# Designing a minibinder for a bacterial ADP-ribosylglycohydrolase

Target sequence: MPDHHILQNSQFCPVCSEEIAFQARYPRYVCMDCASIATDINGRKLLFYNVDASGGFLAFYADTNEIYDSHQCFINGLECRADEAKFGGIVIQVN

Starting binder: QRLLDRFAREGNRLLAVASEDEARRLGRRRLRRAGRDPRNASLDELYAAAAAEIARRLSRESRGRIEPVSGQARRLPDGRVSFAIDYREAPQ

Predicted structure:
């Protein structure tokens, strides 16, 4: 049975401090608004896609059809990593 | 029928299911546009690319009102592929 300290229902985006849903597995995950502005080192916007919890990962430059062959991204100057989430989807965490 | 009409909305997520053939065609098209040979792609890469192509088409069909953030594909036991596109809605 959880105690009242385990019942925390939120955490904060490490970039913008907005309150977001608690995810113990991803203590440094960023909110959707911050994820939406993730870029490469030169400021070009990126989009991320995956298959299943154990499947493929692809990133694309948002303004072109080019593949971005890295998990590294940047949000407001903070270095981050985009990864497949355990139960599917994309999670971005500040390094 | 409009592509958007095939999707259910759940918060900031658009959800739909496609046949295996449609998912493969979408993935191949996206990879070719990216300069990759689809014959060398794994099935997982193909379906991730299909999610990206769907997101691109949703953005275009909505005239930019749907701004994709990320997406995923999930292979179903019967061979169909489910897609979930995370998005923001742009103000008009």

All structures and binding changes described here are computed predictions, and none has been checked by experiment.

## What comes of changing aspartate 44 to asparagine and glutamine 72 to serine?

This first step is predicted to be helpful, and the pair becomes the running best. In the binder's second helix, Asp44 sits near a like charge, target Asp52. Neutral Asn44 avoids that pairing, stays against target Val51 and hydrogen-bonds to the backbone of target Ser54.

In the third strand, Ser72 keeps contact with target Asn50 but gives up glutamine's hydrogen bond to target Gly89. Binder Arg75 also loses its bonds to target Asp52. Relief of repulsion may outweigh these losses, though this step cannot separate the replacements.

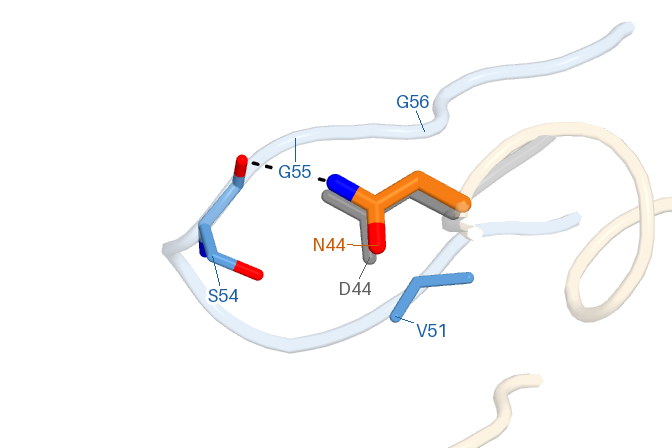
Aspartate 44 to asparagine beside target Val51, Ser54 and Gly55, with the old side chain gray, the new one orange and target residues blue. In every panel, a dashed line is a polar contact in that particular model; the text follows the consensus of the predictions, so the two can differ.

## How does alanine 48 to valine fare?

The replacement is predicted to be helpful and joins the running best. From the second helix, both side chains touch target Tyr49, Asn50 and Leu58, so the branched valine probably fills the same space more snugly. Binder Asn44 also gains hydrogen bonds to target Ser54 and the backbone of Gly55.

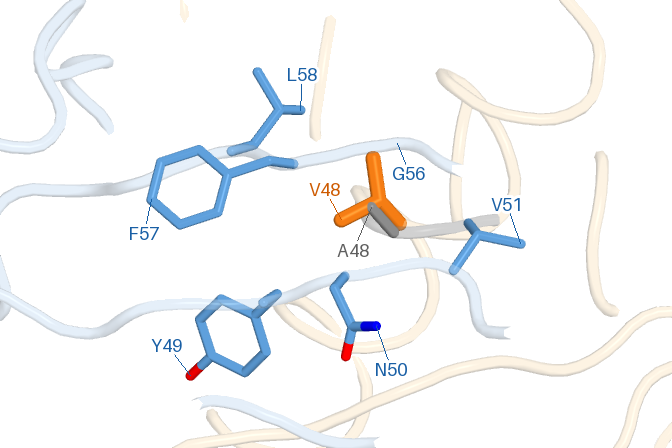
Alanine 48 to valine, with target Tyr49, Asn50 and Leu58.

## What about serine 72 to leucine with arginine 74 to tyrosine?

Together they are predicted to be very harmful. Leu72 adds contact with target Gly88, but farther along the strand, uncharged Tyr74 cannot keep arginine's salt bridge to target Asp52. Binder Asn44 loses its bond to target Gly55 as well. The missing salt bridge is a plausible cause, although neither replacement is tested alone.

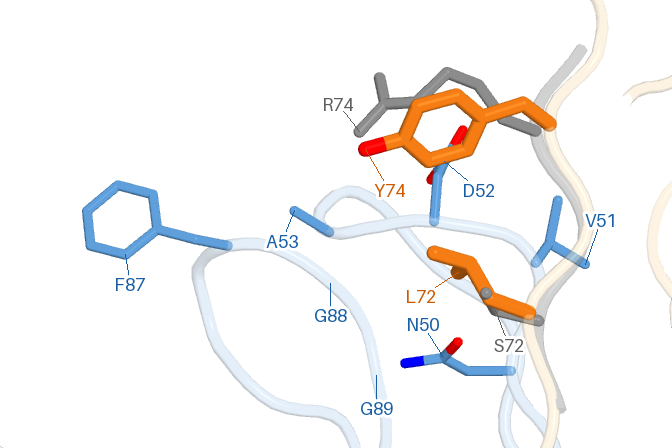
Serine 72 to leucine and arginine 74 to tyrosine, with target Asn50, Asp52 and Gly88.

## What follows from arginine 30 to tyrosine and serine 70 to asparagine?

The prediction is a strongly harmful change. In the first helix, Tyr30 keeps arginine's contact with target Phe60 and hydrogen-bonds to target Asn65. In the third strand, Asn70 touches target Phe48 as well as Ile90. Elsewhere, binder Ala34 leaves target Ile67 and binder Arg88 leaves target Met32, so the local gains may come at the expense of the wider fit.

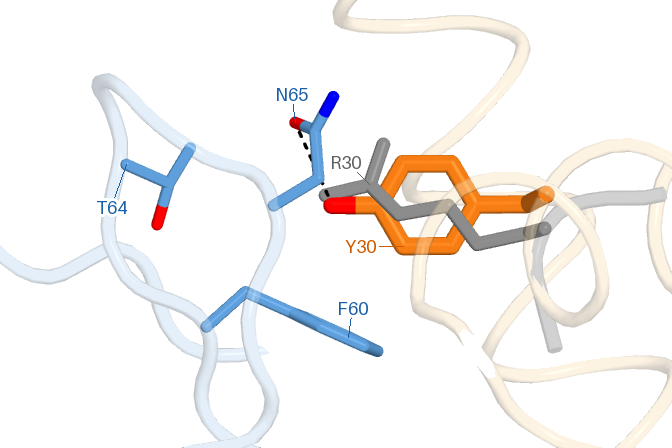
Arginine 30 to tyrosine, with target Phe60, Thr64 and Asn65.

## Does leucine 15 to valine matter?

It is predicted to be harmless, with no clear gain, and the running best keeps leucine. Neither side chain makes lasting contact with the target from this spot in the second strand, which likely explains the indifference.

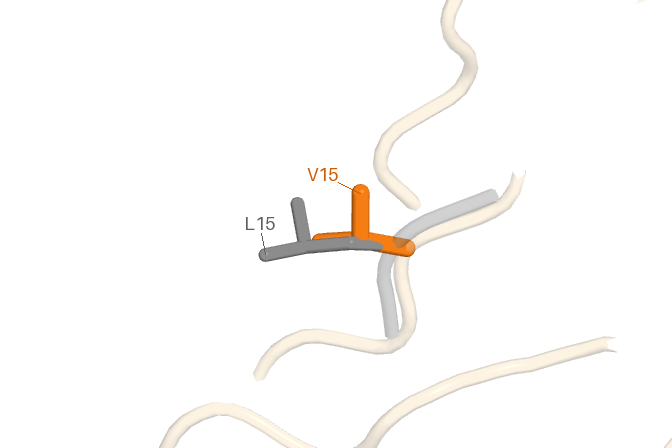
Leucine 15 to valine, with no target residue near enough to be drawn.

## How do serine 70 to asparagine and serine 72 to aspartate do together?

This step is predicted to be severely harmful. Asn70 again reaches target Phe48, Asp72 adds target Gly89, and binder Arg75 hydrogen-bonds to target Ser54. These additions do not explain the decline. Both positions flank binder Gly71, whose backbone pairs with a target strand, so larger neighbors might strain that pairing. Asn70 appears in both this pair and the earlier one, but never alone.

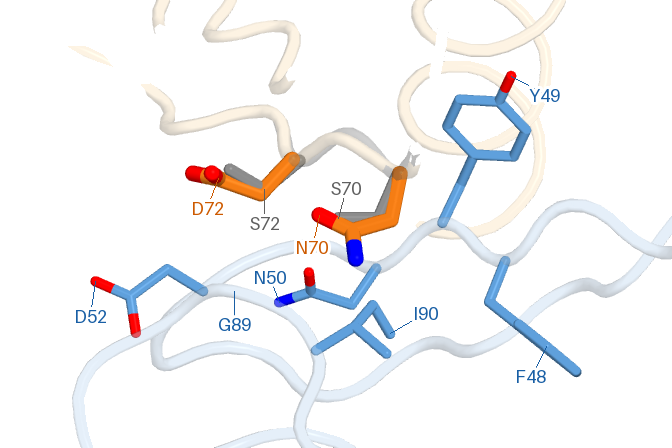
Serine 70 to asparagine and serine 72 to aspartate, with target Phe48, Asn50, Gly89 and Ile90.

## What does asparagine 44 to aspartate do?

Restoring the starting residue is predicted to be very harmful. Asp44 keeps a hydrogen bond to target Ser54 but loses contact with target Val51 and the bonds to the backbone of Ser54 and Gly55. Asparagine's amide can donate hydrogen bonds, whereas aspartate only accepts them and brings negative charge toward an acidic loop. This single replacement suggests that Asn44 contributed to the first step's gain.

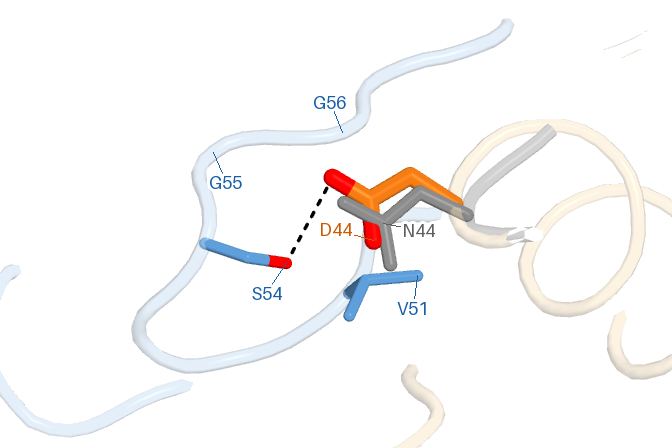
Asparagine 44 to aspartate, with target Val51, Ser54 and Gly55.

## What happens with alanine 73 to histidine and arginine 88 to glutamine?

The pair is predicted to be highly harmful, and the model can no longer place the binder reliably. In the running best, the backbone of Ala73 hydrogen-bonds to that of target Asn50 and Asp52. Arg88, in the fourth strand, rests against target Met32, forms a salt bridge with Asp33 and hydrogen-bonds to Ser36. Histidine might crowd the paired strands, and glutamine lacks the charge for a salt bridge, but their effects cannot be told apart.

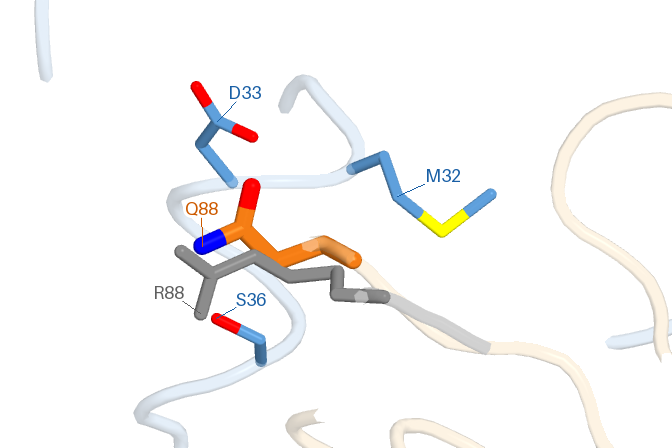
Arginine 88 to glutamine, with target Met32, Asp33 and Ser36.

## Where does arginine 74 to lysine lead?

Although it preserves the charge, this replacement is predicted to be harmful. Arg74 lies against target Asp52 and forms a salt bridge with it, while Lys74 only grazes that residue. Arginine's reach and broad, flat tip appear to matter along with its charge.

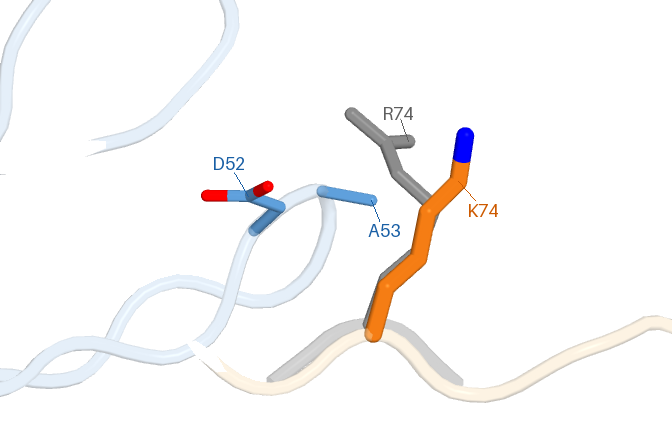
Arginine 74 to lysine, with target Asp52 and Ala53.

## And alanine 52 to phenylalanine with arginine 74 to glutamate?

A strongly harmful effect is predicted. Ala52, in the second helix, nestles against target Tyr49 and Phe60. Phe52 additionally reaches target Leu47, Ala62 and Asn65, but binder Asn12, Arg30 and Ala34 lose their target contacts, as if the ring wedges the surfaces apart. Meanwhile, Glu74 turns the salt bridge with target Asp52 into a meeting of like charges. Either replacement could be responsible.

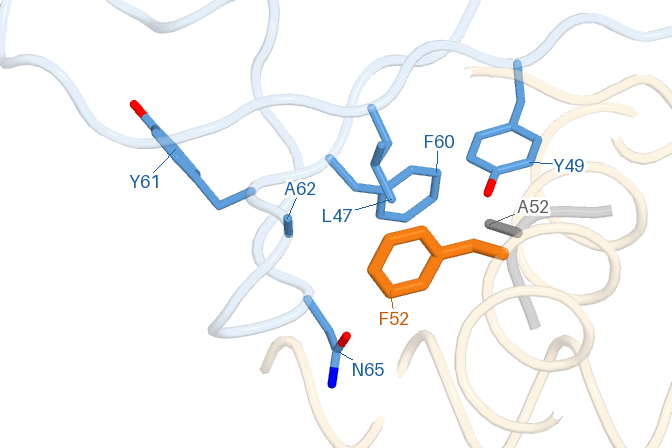
Alanine 52 to phenylalanine, with target Leu47, Tyr49, Phe60, Ala62 and Asn65.

## What is the effect of alanine 52 to lysine?

This step is predicted to be very harmful. Lys52 keeps target Tyr49 but loses Phe60, and the binder settles into a different position. Despite some new contacts along the second helix, binder Arg30 leaves target Phe60, and binder Ala34 and Arg36 leave target Ile67. As with phenylalanine, the side chain seems too large for this aromatic patch.

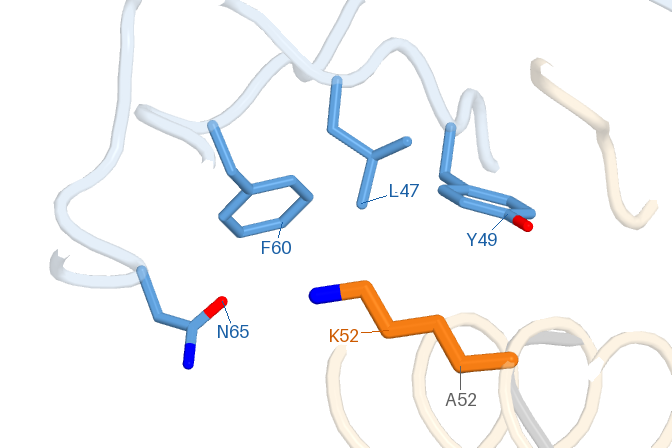
Alanine 52 to lysine, with the old binder laid onto the new pose near target Tyr49 and Phe60.

## How do asparagine 44 to tryptophan and arginine 88 to serine turn out?

In combination they are predicted to be severely harmful. Trp44 lies against target Val51 and Ser54 without any of asparagine's hydrogen bonds. Short Ser88 only brushes target Asp33 and Ser36, losing the salt bridge and hydrogen bond. Binder Asp86 gains contact with target Met32 as binder Asn12 loses it. Stripping polar anchors from separate sites probably accounts for the decline, in unknown shares.

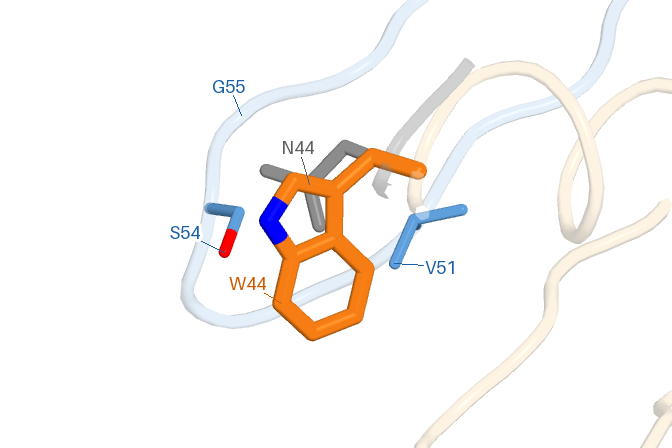
Asparagine 44 to tryptophan, with target Val51, Ser54 and Gly55.

## What does arginine 74 to glutamate do alone?

By itself, the replacement is predicted to be very harmful. Glu74 makes only faint contact with target Asp52, the salt bridge is gone, and binder Asn44 loses a hydrogen bond to target Ser54. An acid seems a poor partner here, and it could account for the earlier decline without any effect from Phe52.

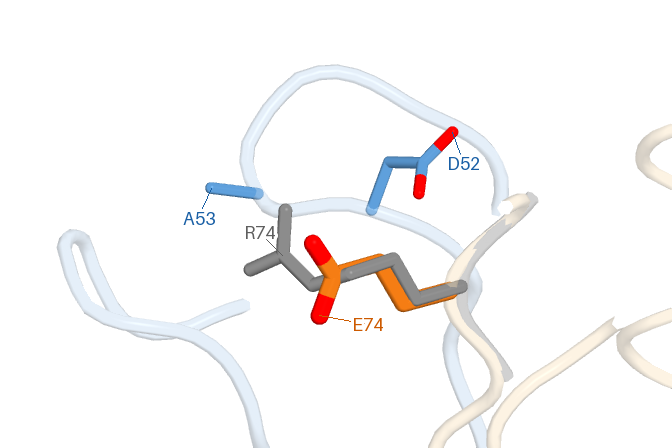
Arginine 74 to glutamate, with target Asp52 and Ala53.

## Does arginine 33 to histidine change anything?

The change is predicted to be harmless but no improvement, so arginine stays. Arg33, in the first helix, touches target Asn65, while His33 has no consistent partner. That contact apparently contributes little.

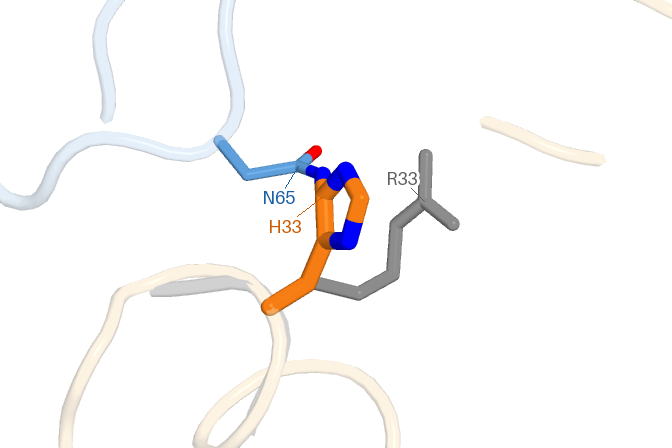
Arginine 33 to histidine, with target Asn65.

## What comes of arginine 30 to methionine?

This replacement is predicted to be helpful and enters the running best. Met30 keeps the contact with target Phe60 and adds Asn65. Its flexible, uncharged chain probably suits the aromatic face better than arginine does. Tyr30 reached the same residues, but it is more rigid and came with a second replacement, so the comparison is uncertain.

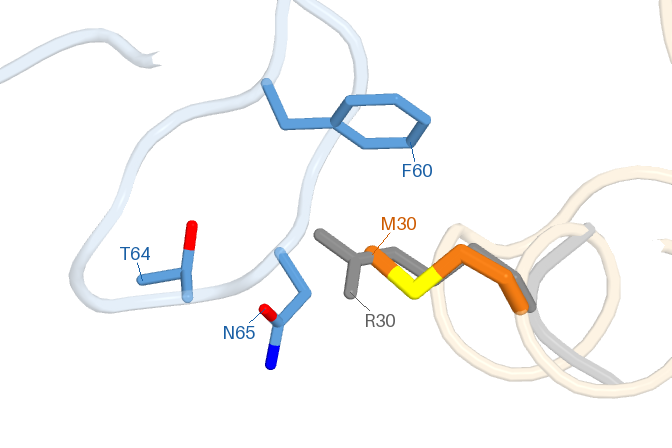
Arginine 30 to methionine, with target Phe60, Thr64 and Asn65.

## How does alanine 51 to lysine fare?

It is predicted to be highly harmful, leaving no dependable model of the complex. Ala51, in the second helix, only skims target Tyr49. Light contact need not mean spare room, and a long, charged chain may not fit there.

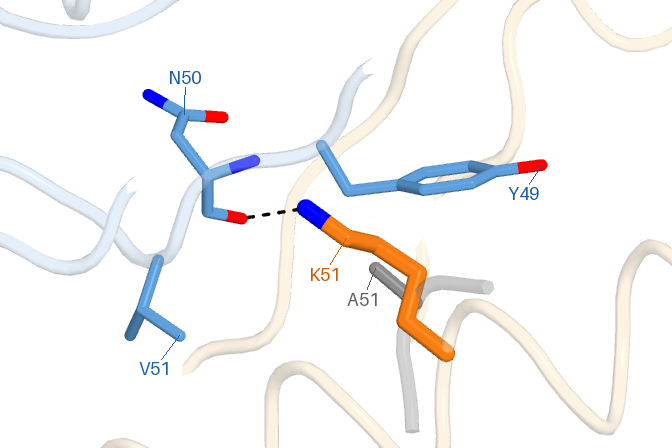
Alanine 51 to lysine, with target Tyr49, Asn50 and Val51.

## What about alanine 51 to glutamate?

Here too the prediction is strongly harmful, and the binder's placement becomes uncertain. Since both charges give this result in place of the small alanine beside target Tyr49, bulk or the burial of any charge is the likelier problem.

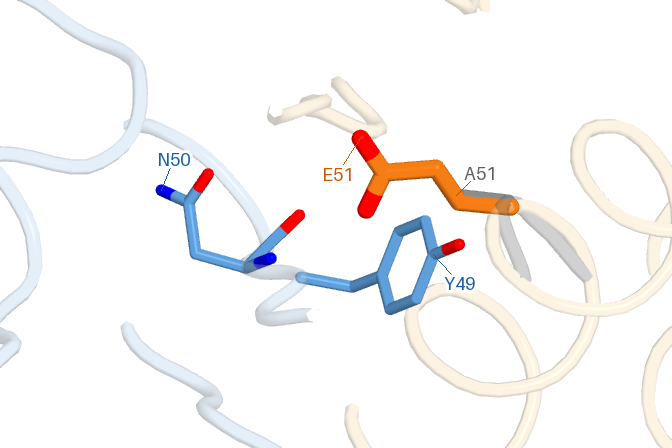
Alanine 51 to glutamate, with the variant laid onto the earlier design's pose near target Tyr49 and Asn50.

## What happens with arginine 74 to aspartate?

The step is predicted to be harmful. Asp74 puts a like charge near target Asp52 in place of the salt bridge. The backbone of binder Arg75 gains a hydrogen bond to that same residue, which may be why the loss is smaller than with glutamate.

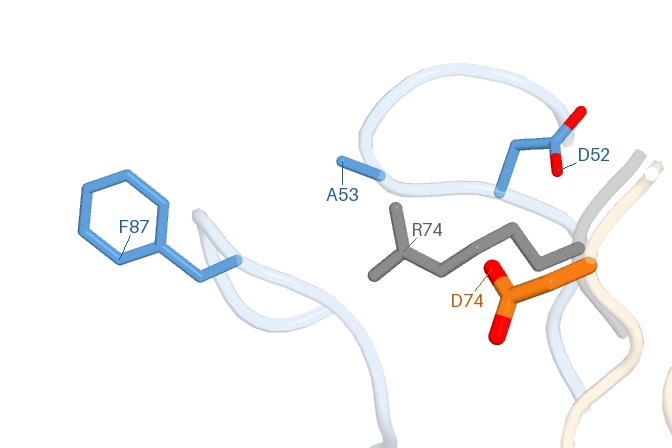
Arginine 74 to aspartate, with target Asp52, Ala53 and Phe87.

## What does alanine 34 to asparagine bring?

A harmful change is predicted. In the first helix, Asn34 keeps alanine's contact with target Ile67, adds Glu66 and hydrogen-bonds to the backbone of Asn65 and Ile67. Binder Ala51 and Arg56 also gain contacts, while binder Arg33 leaves target Asn65. The contacts do not explain the result, though asparagine is generally less suited to a helix than alanine.

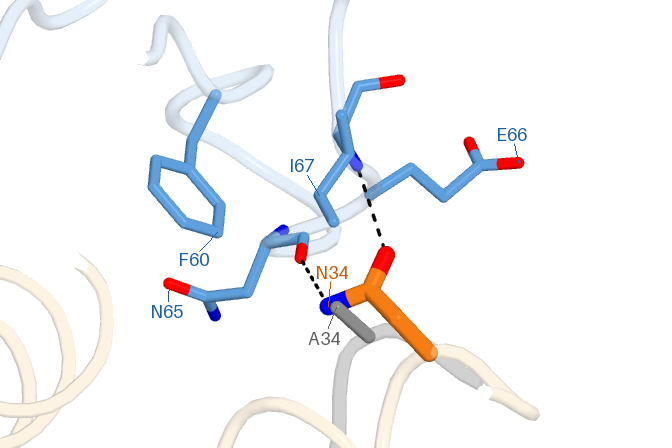
Alanine 34 to asparagine, with target Asn65, Glu66 and Ile67.

## Which design is best overall?

It carries aspartate 44 to asparagine, glutamine 72 to serine, alanine 48 to valine and arginine 30 to methionine. It is predicted to be a large improvement on the start, with a confidently modelled interface.

Final binder: QRLLDRFAREGNRLLAVASEDEARRLGRRMLRRAGRDPRNASLNELYVAAAAEIARRLSRESRGRIEPVSGSARRLPDGRVSFAIDYREAPQ

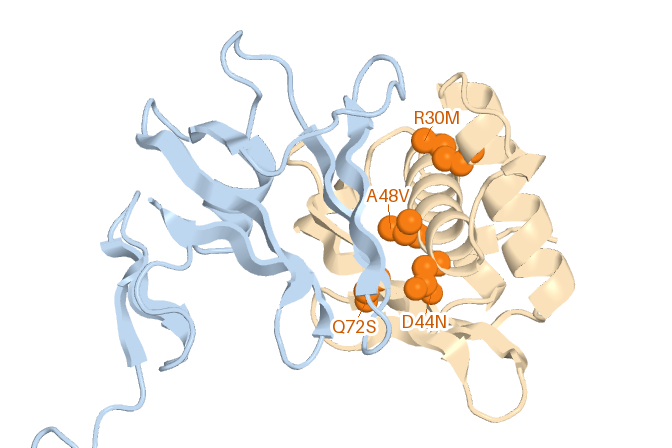
The whole final complex, with the target pale blue, the binder pale orange and the side chains that differ from the start as orange spheres.

## What does this target want from a binder?

The predictions favor a binder strand that pairs, through the backbone of Gly71 and Ala73, with target Phe48, Asn50 and Asp52. Small serines at binder positions 70 and 72 accompany the best result, although the alternatives were only tried in pairs.

Across target Tyr49, Leu58 and Phe60, they favor a close nonpolar fit: valine at binder position 48, flexible methionine at 30 and alanine at 51 and 52. Alanine is also preferred over asparagine at 34, against target Ile67.

The favored polar anchors are binder Asn44, hydrogen-bonding to target Ser54 and Gly55, and binder Arg74, whose salt bridge to target Asp52 even lysine does not reproduce. Binder Arg88, facing target Asp33 and Ser36, looks worth keeping, though it was never replaced alone. Binder positions 15 and 33 tolerate the replacements tried.

The predictions argue against acids at binder positions 44 and 74, long charged chains at 51 and 52, and added contacts that cost the fit elsewhere.